# A helical minibinder on a halobacterial FIST domain

The binder covered a surface of a FIST domain-containing protein from Halobacteria where a methionine-bearing helix lies beside aromatic residues of a β-sheet, with lysines and loops around the rim. The structures and outcomes described here were computed, and although plausible they have not been checked by experiment.

Target: MSADKRAEFLAGERTDDVALFLADSFVSNESIADYGESVPGGTLLIVSGDTGRSVFQKATGMEAMGFAKQAMGTEGDIAADLSAADCPEGDHDVEFIFAFAEEQNEEVGGLYGEGDVIHAYAYCACGTAFSHKWVAGER

Starting binder: MKLVELIRKKIKKKYGKHYAEFFDYYYEEAENSGDDIDFKELFEEMYDQSNDPEFRSMAEEFLEELD

Backbone model:
């Protein structure tokens, strides 16, 4: 069930959902585990956008869009499976990732002209926020 | 209908719901500051703070339309 949701999200097929990766240190209660799937280093959730923003705020103390705004200023490399990222400031562990999918839109152009787009935003243990977007399924 | 609603609808229709959510976040921050909203300043801030080329292109479009 959850593996199907993850595959569907990463393929860009779940544009009403969001994905959250939360490192083990941010999974402070067992109810988050009920929403997600255990992955190396943390928990990955694929949930509705409203639920995901609420869980993100409770787990991290940040508003999801405020975090994404902070992250948009810096490019980095976020793993296509959303469970790891390469901090642009050094060899550091990622603490959380927030991601969503947007439908292909040829009017916008760029990546949107090539397919559905995954937008991902990561927060590093060092305090650096960064972003990565790619055409779904091409990584 | 207020101008902010027209702008939001145009962003959502042309650029998608994610970019419309960013616009709403910027607008809400400006509104909470208590100052009169200046949409040119808002889109300038959006342009300056982002490295996302499609988001920057959107902000440039609105800056041209608001001249």
């Amino acid at each position: 069930m959850s593996a199907d949701k993850r595959a569907e999200f990463l393929a860009g097929e779940r544009t009403d959902d969001v994905a959250l990766f939360l490192a083990d240190s941010f999974v402070s209660n067992e109810s988050i585990a009920d929403y997600g799937e255990s992955v190396p280093g943390g928990t990955l959730l694929i949930v509705s956008g409203d639920t995901g923003r609420s869980v993100f705020q409770k787990a991290t103390g940040m508003e999801a869009m405020g975090f994404a705004k902070q992250a948009m200023g810096t490019e980095g490399d976020i793993a296509a499976d959303l469970s790891a990222a390469d901090c642009p400031e050094g060899d550091h562990d990622v603490e959380f990732i927030f991601a969503f999918a947007e439908e292909q839109n040829e009017e916008v152009g760029g990546l949107y002209g090539e397919g559905d787009v995954i937008h991902a935003y990561a927060y590093c243990a060092c305090g650096t926020a960064f972003s990565h977007k790619w055409v779904a399924g091409e990584r | 209908m207020k101008l902010v609603e027209l702008i939001r609808k145009k962003i959502k229709k042309k650029y998608g719901k994610h970019y419309a959510e960013f616009f709403d976040y910027y607008y809400e921050e400006a509104e909470n500051s208590g100052d009169d909203i200046d949409f040119k300043e808002l889109f300038e801030e959006m342009y300056d703070q982002s490295n996302d080329p499609e988001f920057r292109s959107m902000a440039e479009e609105f800056l041209e339309e608001l001249d």

The binder's second helix lay along target Met65 to Met72, while the loop before its fourth helix, and the start of that helix, reached target Met72 and Lys133. Each step mutated the best design so far, and mutations were carried forward only where stated.

## The loop and the fourth helix

The first step combined Asn51Lys and Glu54Val. Asn51 had hydrogen-bonded to the backbone of target Met72 and Gly73, while Glu54 paired with target Lys133, bonded to the Leu111 backbone and touched Val108 and Tyr112. The variant scored below the start. It could not be placed reliably on the target, so lost polar contacts are only a possible cause.

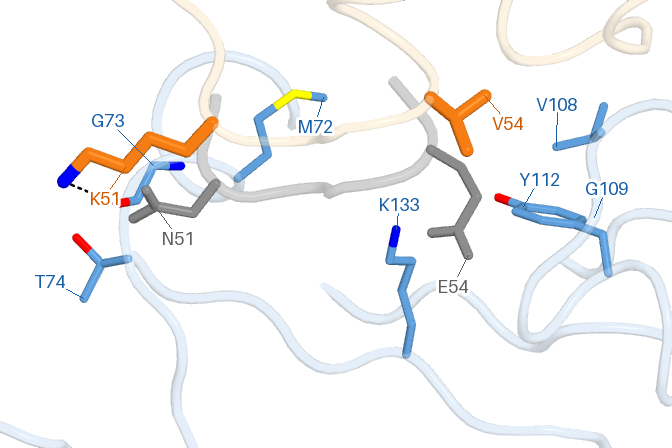
Binder mutations Asn51Lys and Glu54Val near target Met72 and Lys133, with old side chains gray, new ones orange and target residues blue. Throughout, dashed lines are the polar contacts of just the one model drawn; some don't hold up in repeat predictions, and the text doesn't count them.

Next, Glu54Ser shortened the same glutamate, and Gln49Asn changed a residue that grazed target Lys69, Met72 and Gly73. This was a predicted loss, again with an uncertain placement. Serine, like valine, lacks the charge to pair with Lys133, which may have mattered.

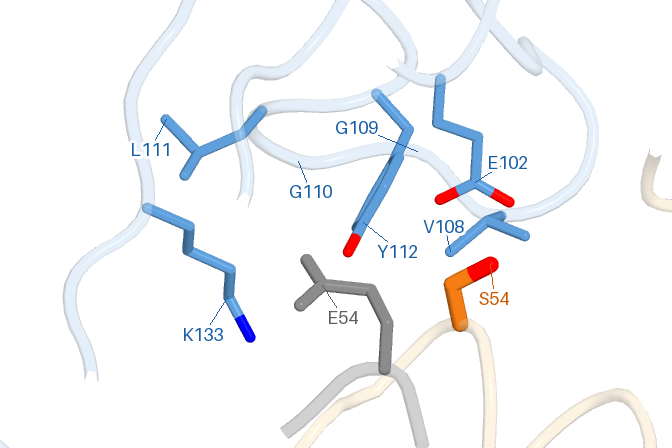
Glu54Ser near target Leu111, Tyr112 and Lys133.

## The hydrophobic centre and its rim

His18Phe and Phe22Met changed the second helix. His18 had rested against target Phe100, His119 and Tyr121, hydrogen-bonding to the last, and Phe22 against Met65, Ala68, Lys69, Met72 and Tyr121. The pair brought a large predicted gain and was kept. Phe18 now reached target Met65, Ala68 and Met72 as well as Phe100, while Met22 still held the target helix, although binder Lys17 lost its polar contacts. Flexible methionine may have made room for the phenyl ring.

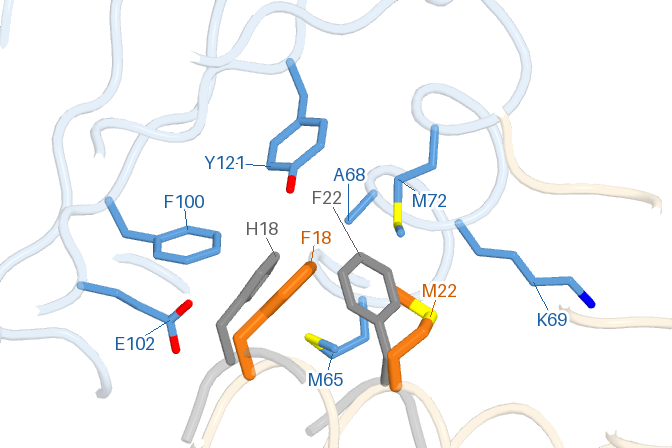
His18Phe and Phe22Met among target Met65, Met72 and Phe100.

Glu29Val and Glu54Val replaced the salt-bridge partners of target Lys69 and Lys133. The modelled interaction became much weaker. Val29 made no lasting contact and Val54 touched only target Val108, suggesting that one or both charge pairs mattered.

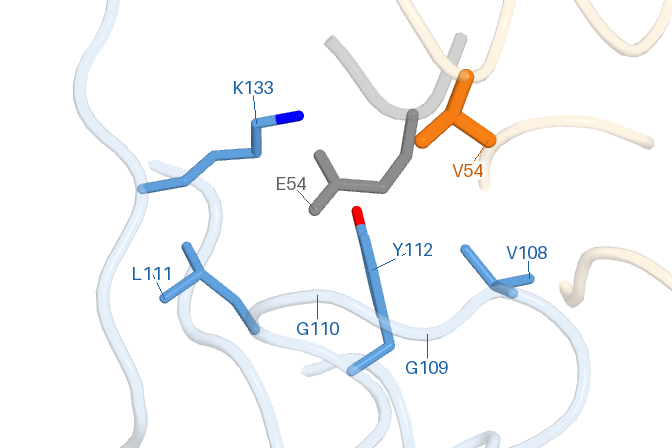
Glu54Val beside target Val108 and Lys133.

In the binder's loop, Ser50Gly and Asn51Leu altered a serine that brushed target Met72 and Gly73 and an asparagine bonded to Met72, backbone to backbone. The result scored far below the best design so far. That bond disappeared, and binder Asp52 lost its packing against target Met72 and Lys133. Glycine may have loosened the loop.

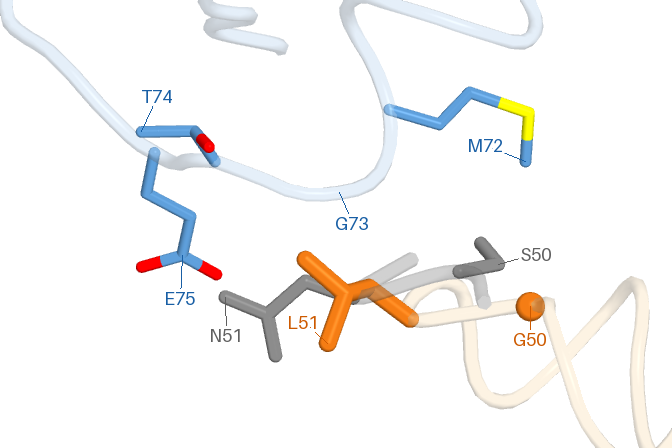
Ser50Gly and Asn51Leu beside target Met72 and Gly73.

Met22Ala trimmed the side chain lying across target Met65, Ala68, Lys69 and Met72, while Glu45Gln changed a marginal neighbour of Lys69. A large predicted loss followed. Ala22 hardly reached Met65 and Gln45 had no stable contact, so a gap in the central packing seems the likely cause.

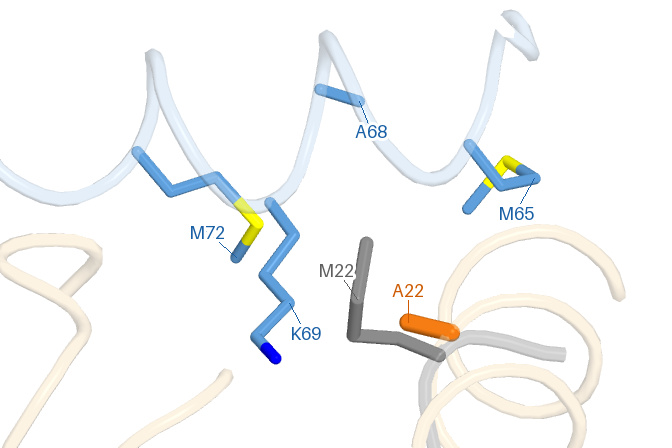
Met22Ala facing target Met65, Ala68, Lys69 and Met72.

Met22Gln replaced that same central methionine, together with Ser50Trp at the light contact with target Met72 and Gly73. The combination was predicted to be very harmful. No dependable arrangement emerged, though burying a polar amide or crowding the loop could each have been costly.

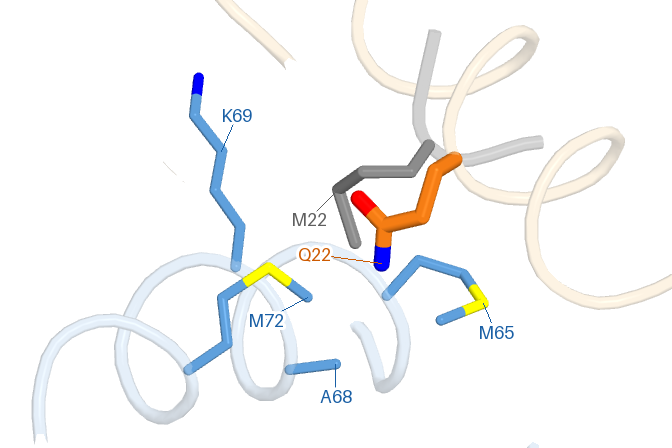
Met22Gln near target Met65 and Met72.

## The edges of the interface

Asn51Ala came with Pro53Asp. Asn51 had held the backbone bond to target Met72 and touched Gly73, whereas Pro53 had no regular partner. This design scored above the best so far and replaced it. Ala51 retained the bond and touched target Glu75, and binder Tyr19 gained packing against target Tyr112 and His119. Asp53 sat near the like-charged Glu75, so its contacts do not explain the gain; perhaps the loop settled differently.

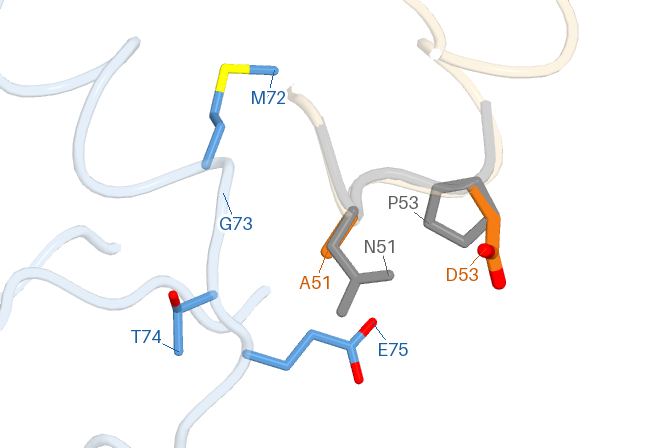
Asn51Ala and Pro53Asp near target Met72 and Glu75.

Those two neighbours of target Glu75 then changed again, through Ala51Lys and Asp53Gln. The prediction was essentially unchanged, and the earlier pair stayed. Lys51 preserved the backbone bond and Gln53 skimmed target Lys133. Repulsion from Glu75 had apparently cost little.

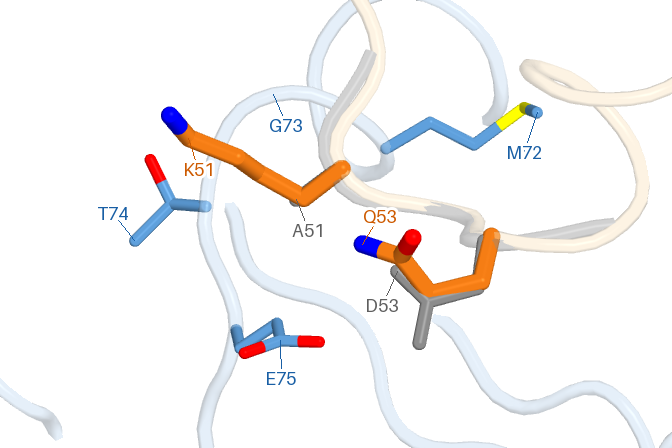
Ala51Lys and Asp53Gln near target Gly73 and Glu75.

Gln49Arg and Ser57Arg replaced a glutamine that only grazed the target helix and a serine without a stable contact. They were predicted to be helpful, and both were carried forward. Arg57 hydrogen-bonded to the backbone of target Val108, which may have outweighed placing Arg49 near positively charged target Lys69, although neither mutation was tested alone.

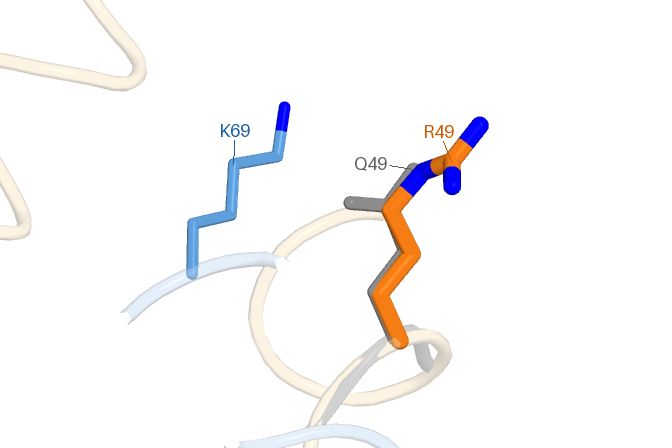
Gln49Arg beside target Lys69.

## The aromatic face and the flanking lysines

Tyr19Met and Tyr26Phe changed one ring lying against target Tyr112 and His119 and another against Lys69. The variant scored far lower. Phe26 still met Lys69, but Met19 made only glancing contacts, and binder Phe18 and Asp52 lost touch with target Met72. The ring at position 19 probably helped seat its neighbours.

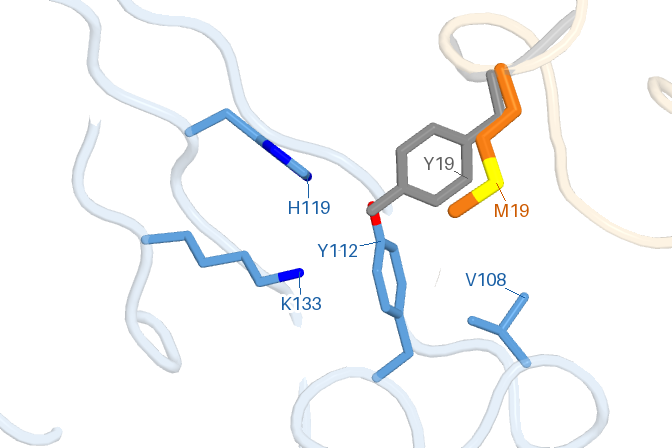
Tyr19Met near target Tyr112 and His119.

The next step paired Phe18Asn with Asp52Phe. Phe18 by now spanned the target helix and the sheet residues Phe100, His119 and Tyr121, while Asp52 touched target Met72 and paired with Lys133. The predicted loss was large, and the binder had no well-defined position. Removing hydrophobic packing and a salt bridge together was plausibly too much.

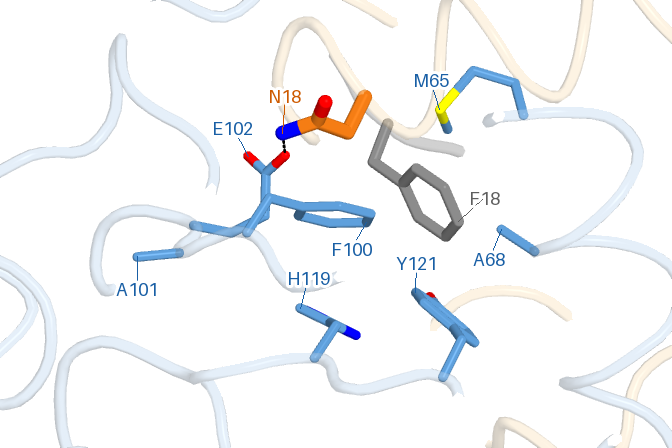
Phe18Asn near target Phe100, His119 and Tyr121.

Phe18Ala removed the same bridging ring, and Glu54Lys reversed a charge paired with target Lys133. The modelled interaction weakened sharply. Ala18 reached only target Phe100 and His119, Lys54 touched only Tyr112, and the binder's first helix lost contacts with target Asn105 and Val108. Both a cavity and charge repulsion could have contributed.

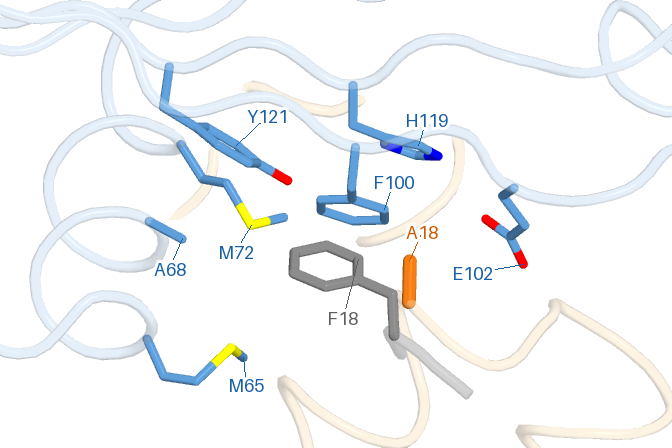
Phe18Ala among target Met65, Phe100 and His119.

Glu29Ile and Asp52Asn neutralised partners of target Lys69 and Lys133, respectively. This scored far below the best design so far. The binder shifted, Ile29 made no persistent contact, and Asn52 bonded to the target Met72 backbone but left Lys133. Since asparagine is close to aspartate in shape, charge may be what counted there.

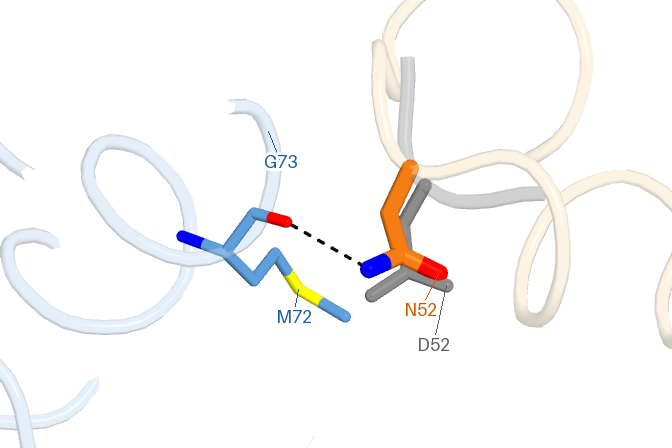
Asp52Asn near target Met72 and Gly73, with the old binder superposed on the new pose.

Met22Phe restored the original ring against the target helix, while Arg57Trp replaced the hydrogen-bond donor to target Val108. Together they were predicted to be strongly harmful. Trp57 lay against target Gly109 and Gly110 without that bond. Phe22 reached target Phe100, but binder Phe18 lost Ala68, Met72 and His119, as though the two rings competed for space.

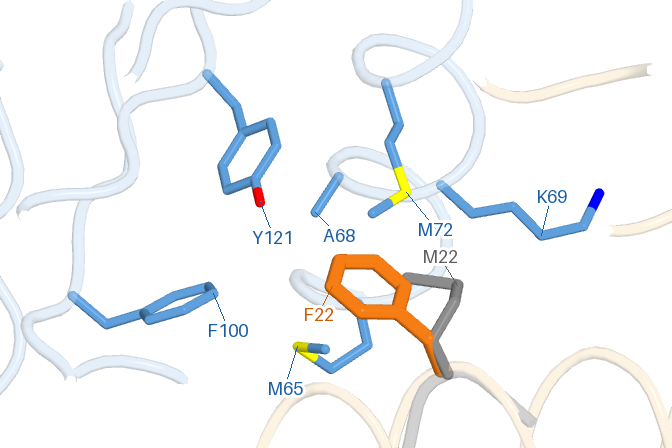
Met22Phe among target Ala68, Met72 and Phe100.

Tyr25Phe took the hydroxyl from a ring resting on target Met65, Gly66 and Lys69, and Asp52Glu lengthened an acid paired with Lys133. The outcome was a large predicted loss. Both residues kept their contacts, with Phe25 adding target Glu63 and Glu52 a hydrogen bond to target Tyr121, so their own contacts give no explanation. Binder Phe18 and Tyr19 both lost target His119, however, hinting at disturbed packing nearby.

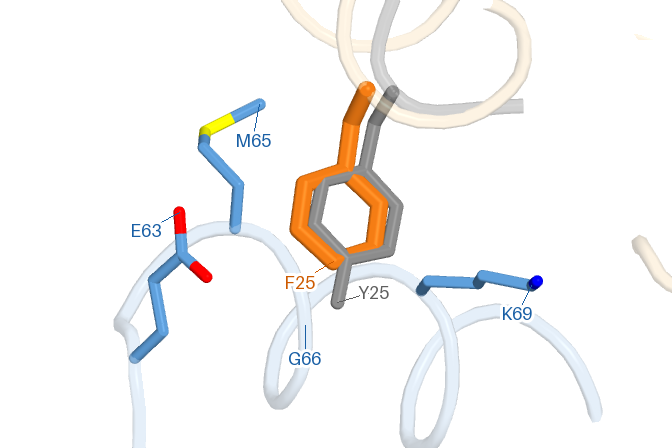
Tyr25Phe beside target Glu63, Met65 and Lys69.

Phe18His returned histidine to the site between target helix and sheet, and Arg49Tyr removed the positive charge near target Lys69. The modelled interaction grew much weaker. Tyr49 made only faint contacts. His18 regained its hydrogen bond to target Tyr121 but did not reach Met65, Ala68 or Met72, suggesting that the bond was a poor exchange for hydrophobic packing.

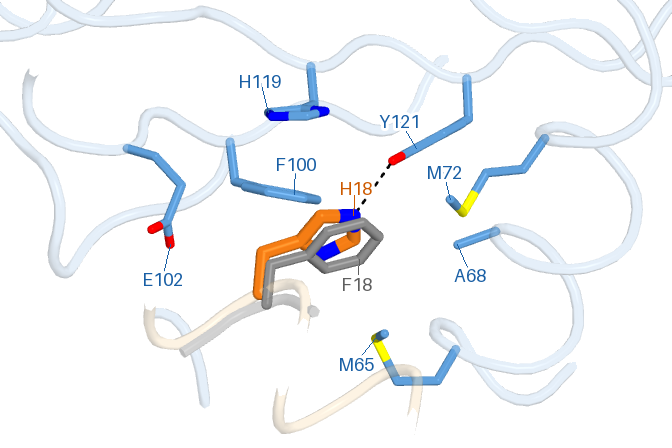
Phe18His among target Met65, Met72 and Tyr121.

Met22Phe was then combined with Arg49Gln, reverting both the methionine on the target helix and the arginine near target Lys69. The design scored far lower. Gln49 scarcely met the target, Phe22 again reached Phe100, and binder Phe18 lost target Met65, Ala68 and Met72. Seeing this with a different accompanying mutation strengthened the case for crowding between the rings.

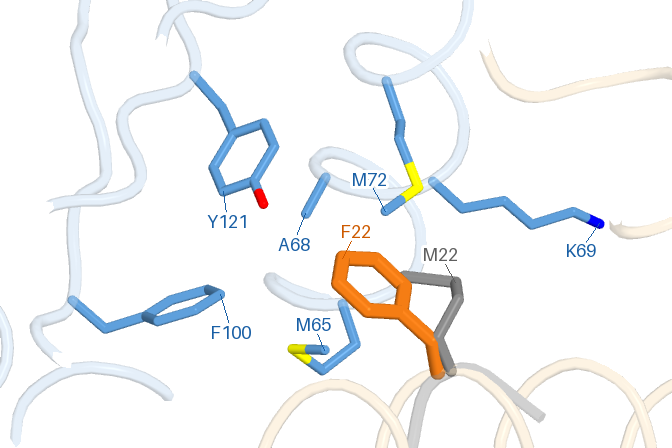
Met22Phe near target Met65, Ala68 and Phe100.

## The loop beside target Glu75

Ala51Leu and Asp53Lys changed the residue bonded to the target Met72 backbone and the acid near target Glu75. They were predicted to be harmless but brought no clear gain, and were not kept. Leu51 maintained the bond and touched target Gly73, Thr74 and Glu75, while Lys53 grazed Lys133. This tolerance of leucine points to glycine as the likelier problem in the earlier Ser50Gly and Asn51Leu pair, though the surrounding sequence differed.

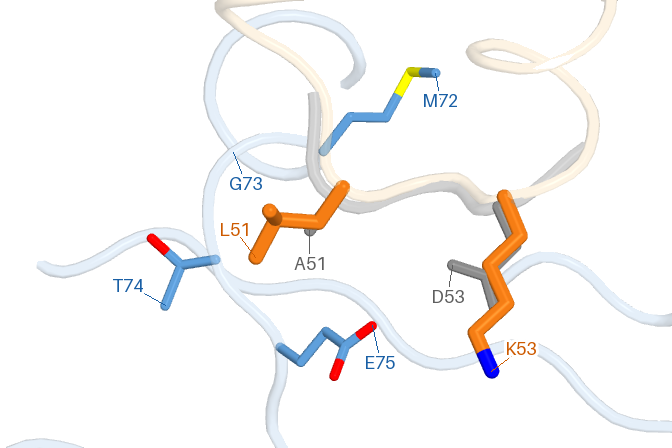
Ala51Leu and Asp53Lys near target Met72, Thr74 and Glu75.

## What this surface asks of a binder

The best design overall scored far above the start and carried His18Phe, Phe22Met, Gln49Arg, Asn51Ala, Pro53Asp and Ser57Arg.

Final binder: MKLVELIRKKIKKKYGKFYAEMFDYYYEEAENSGDDIDFKELFEEMYDRSADDEFRRMAEEFLEELD

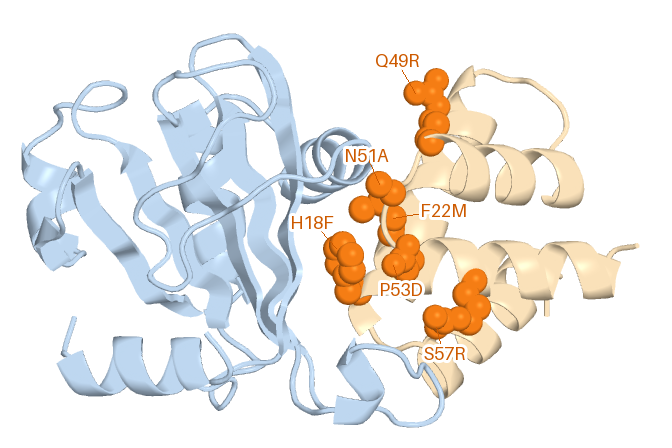
The final complex, with the target pale blue, the binder pale orange and side chains that differ from the start as orange spheres.

Because mutations came in pairs, individual preferences remain inferences. The predictions favor a hydrophobic centre in which binder Phe18 bridges the target's helix and sheet, flexible Met22 covers the helix, and Tyr19 meets target Tyr112 and His119. Around it they favor acids, with Glu29 facing target Lys69 and both Asp52 and Glu54 facing target Lys133. Binder position 51 appears to need its backbone bond to target Met72 more than any particular side chain, position 53 tolerates either charge, and arginine at 57 can reach the target Val108 backbone. The predictions argue against small or polar residues at 18 and 22, phenylalanine at both together, glycine at 50, and loss of the acids that meet the two target lysines.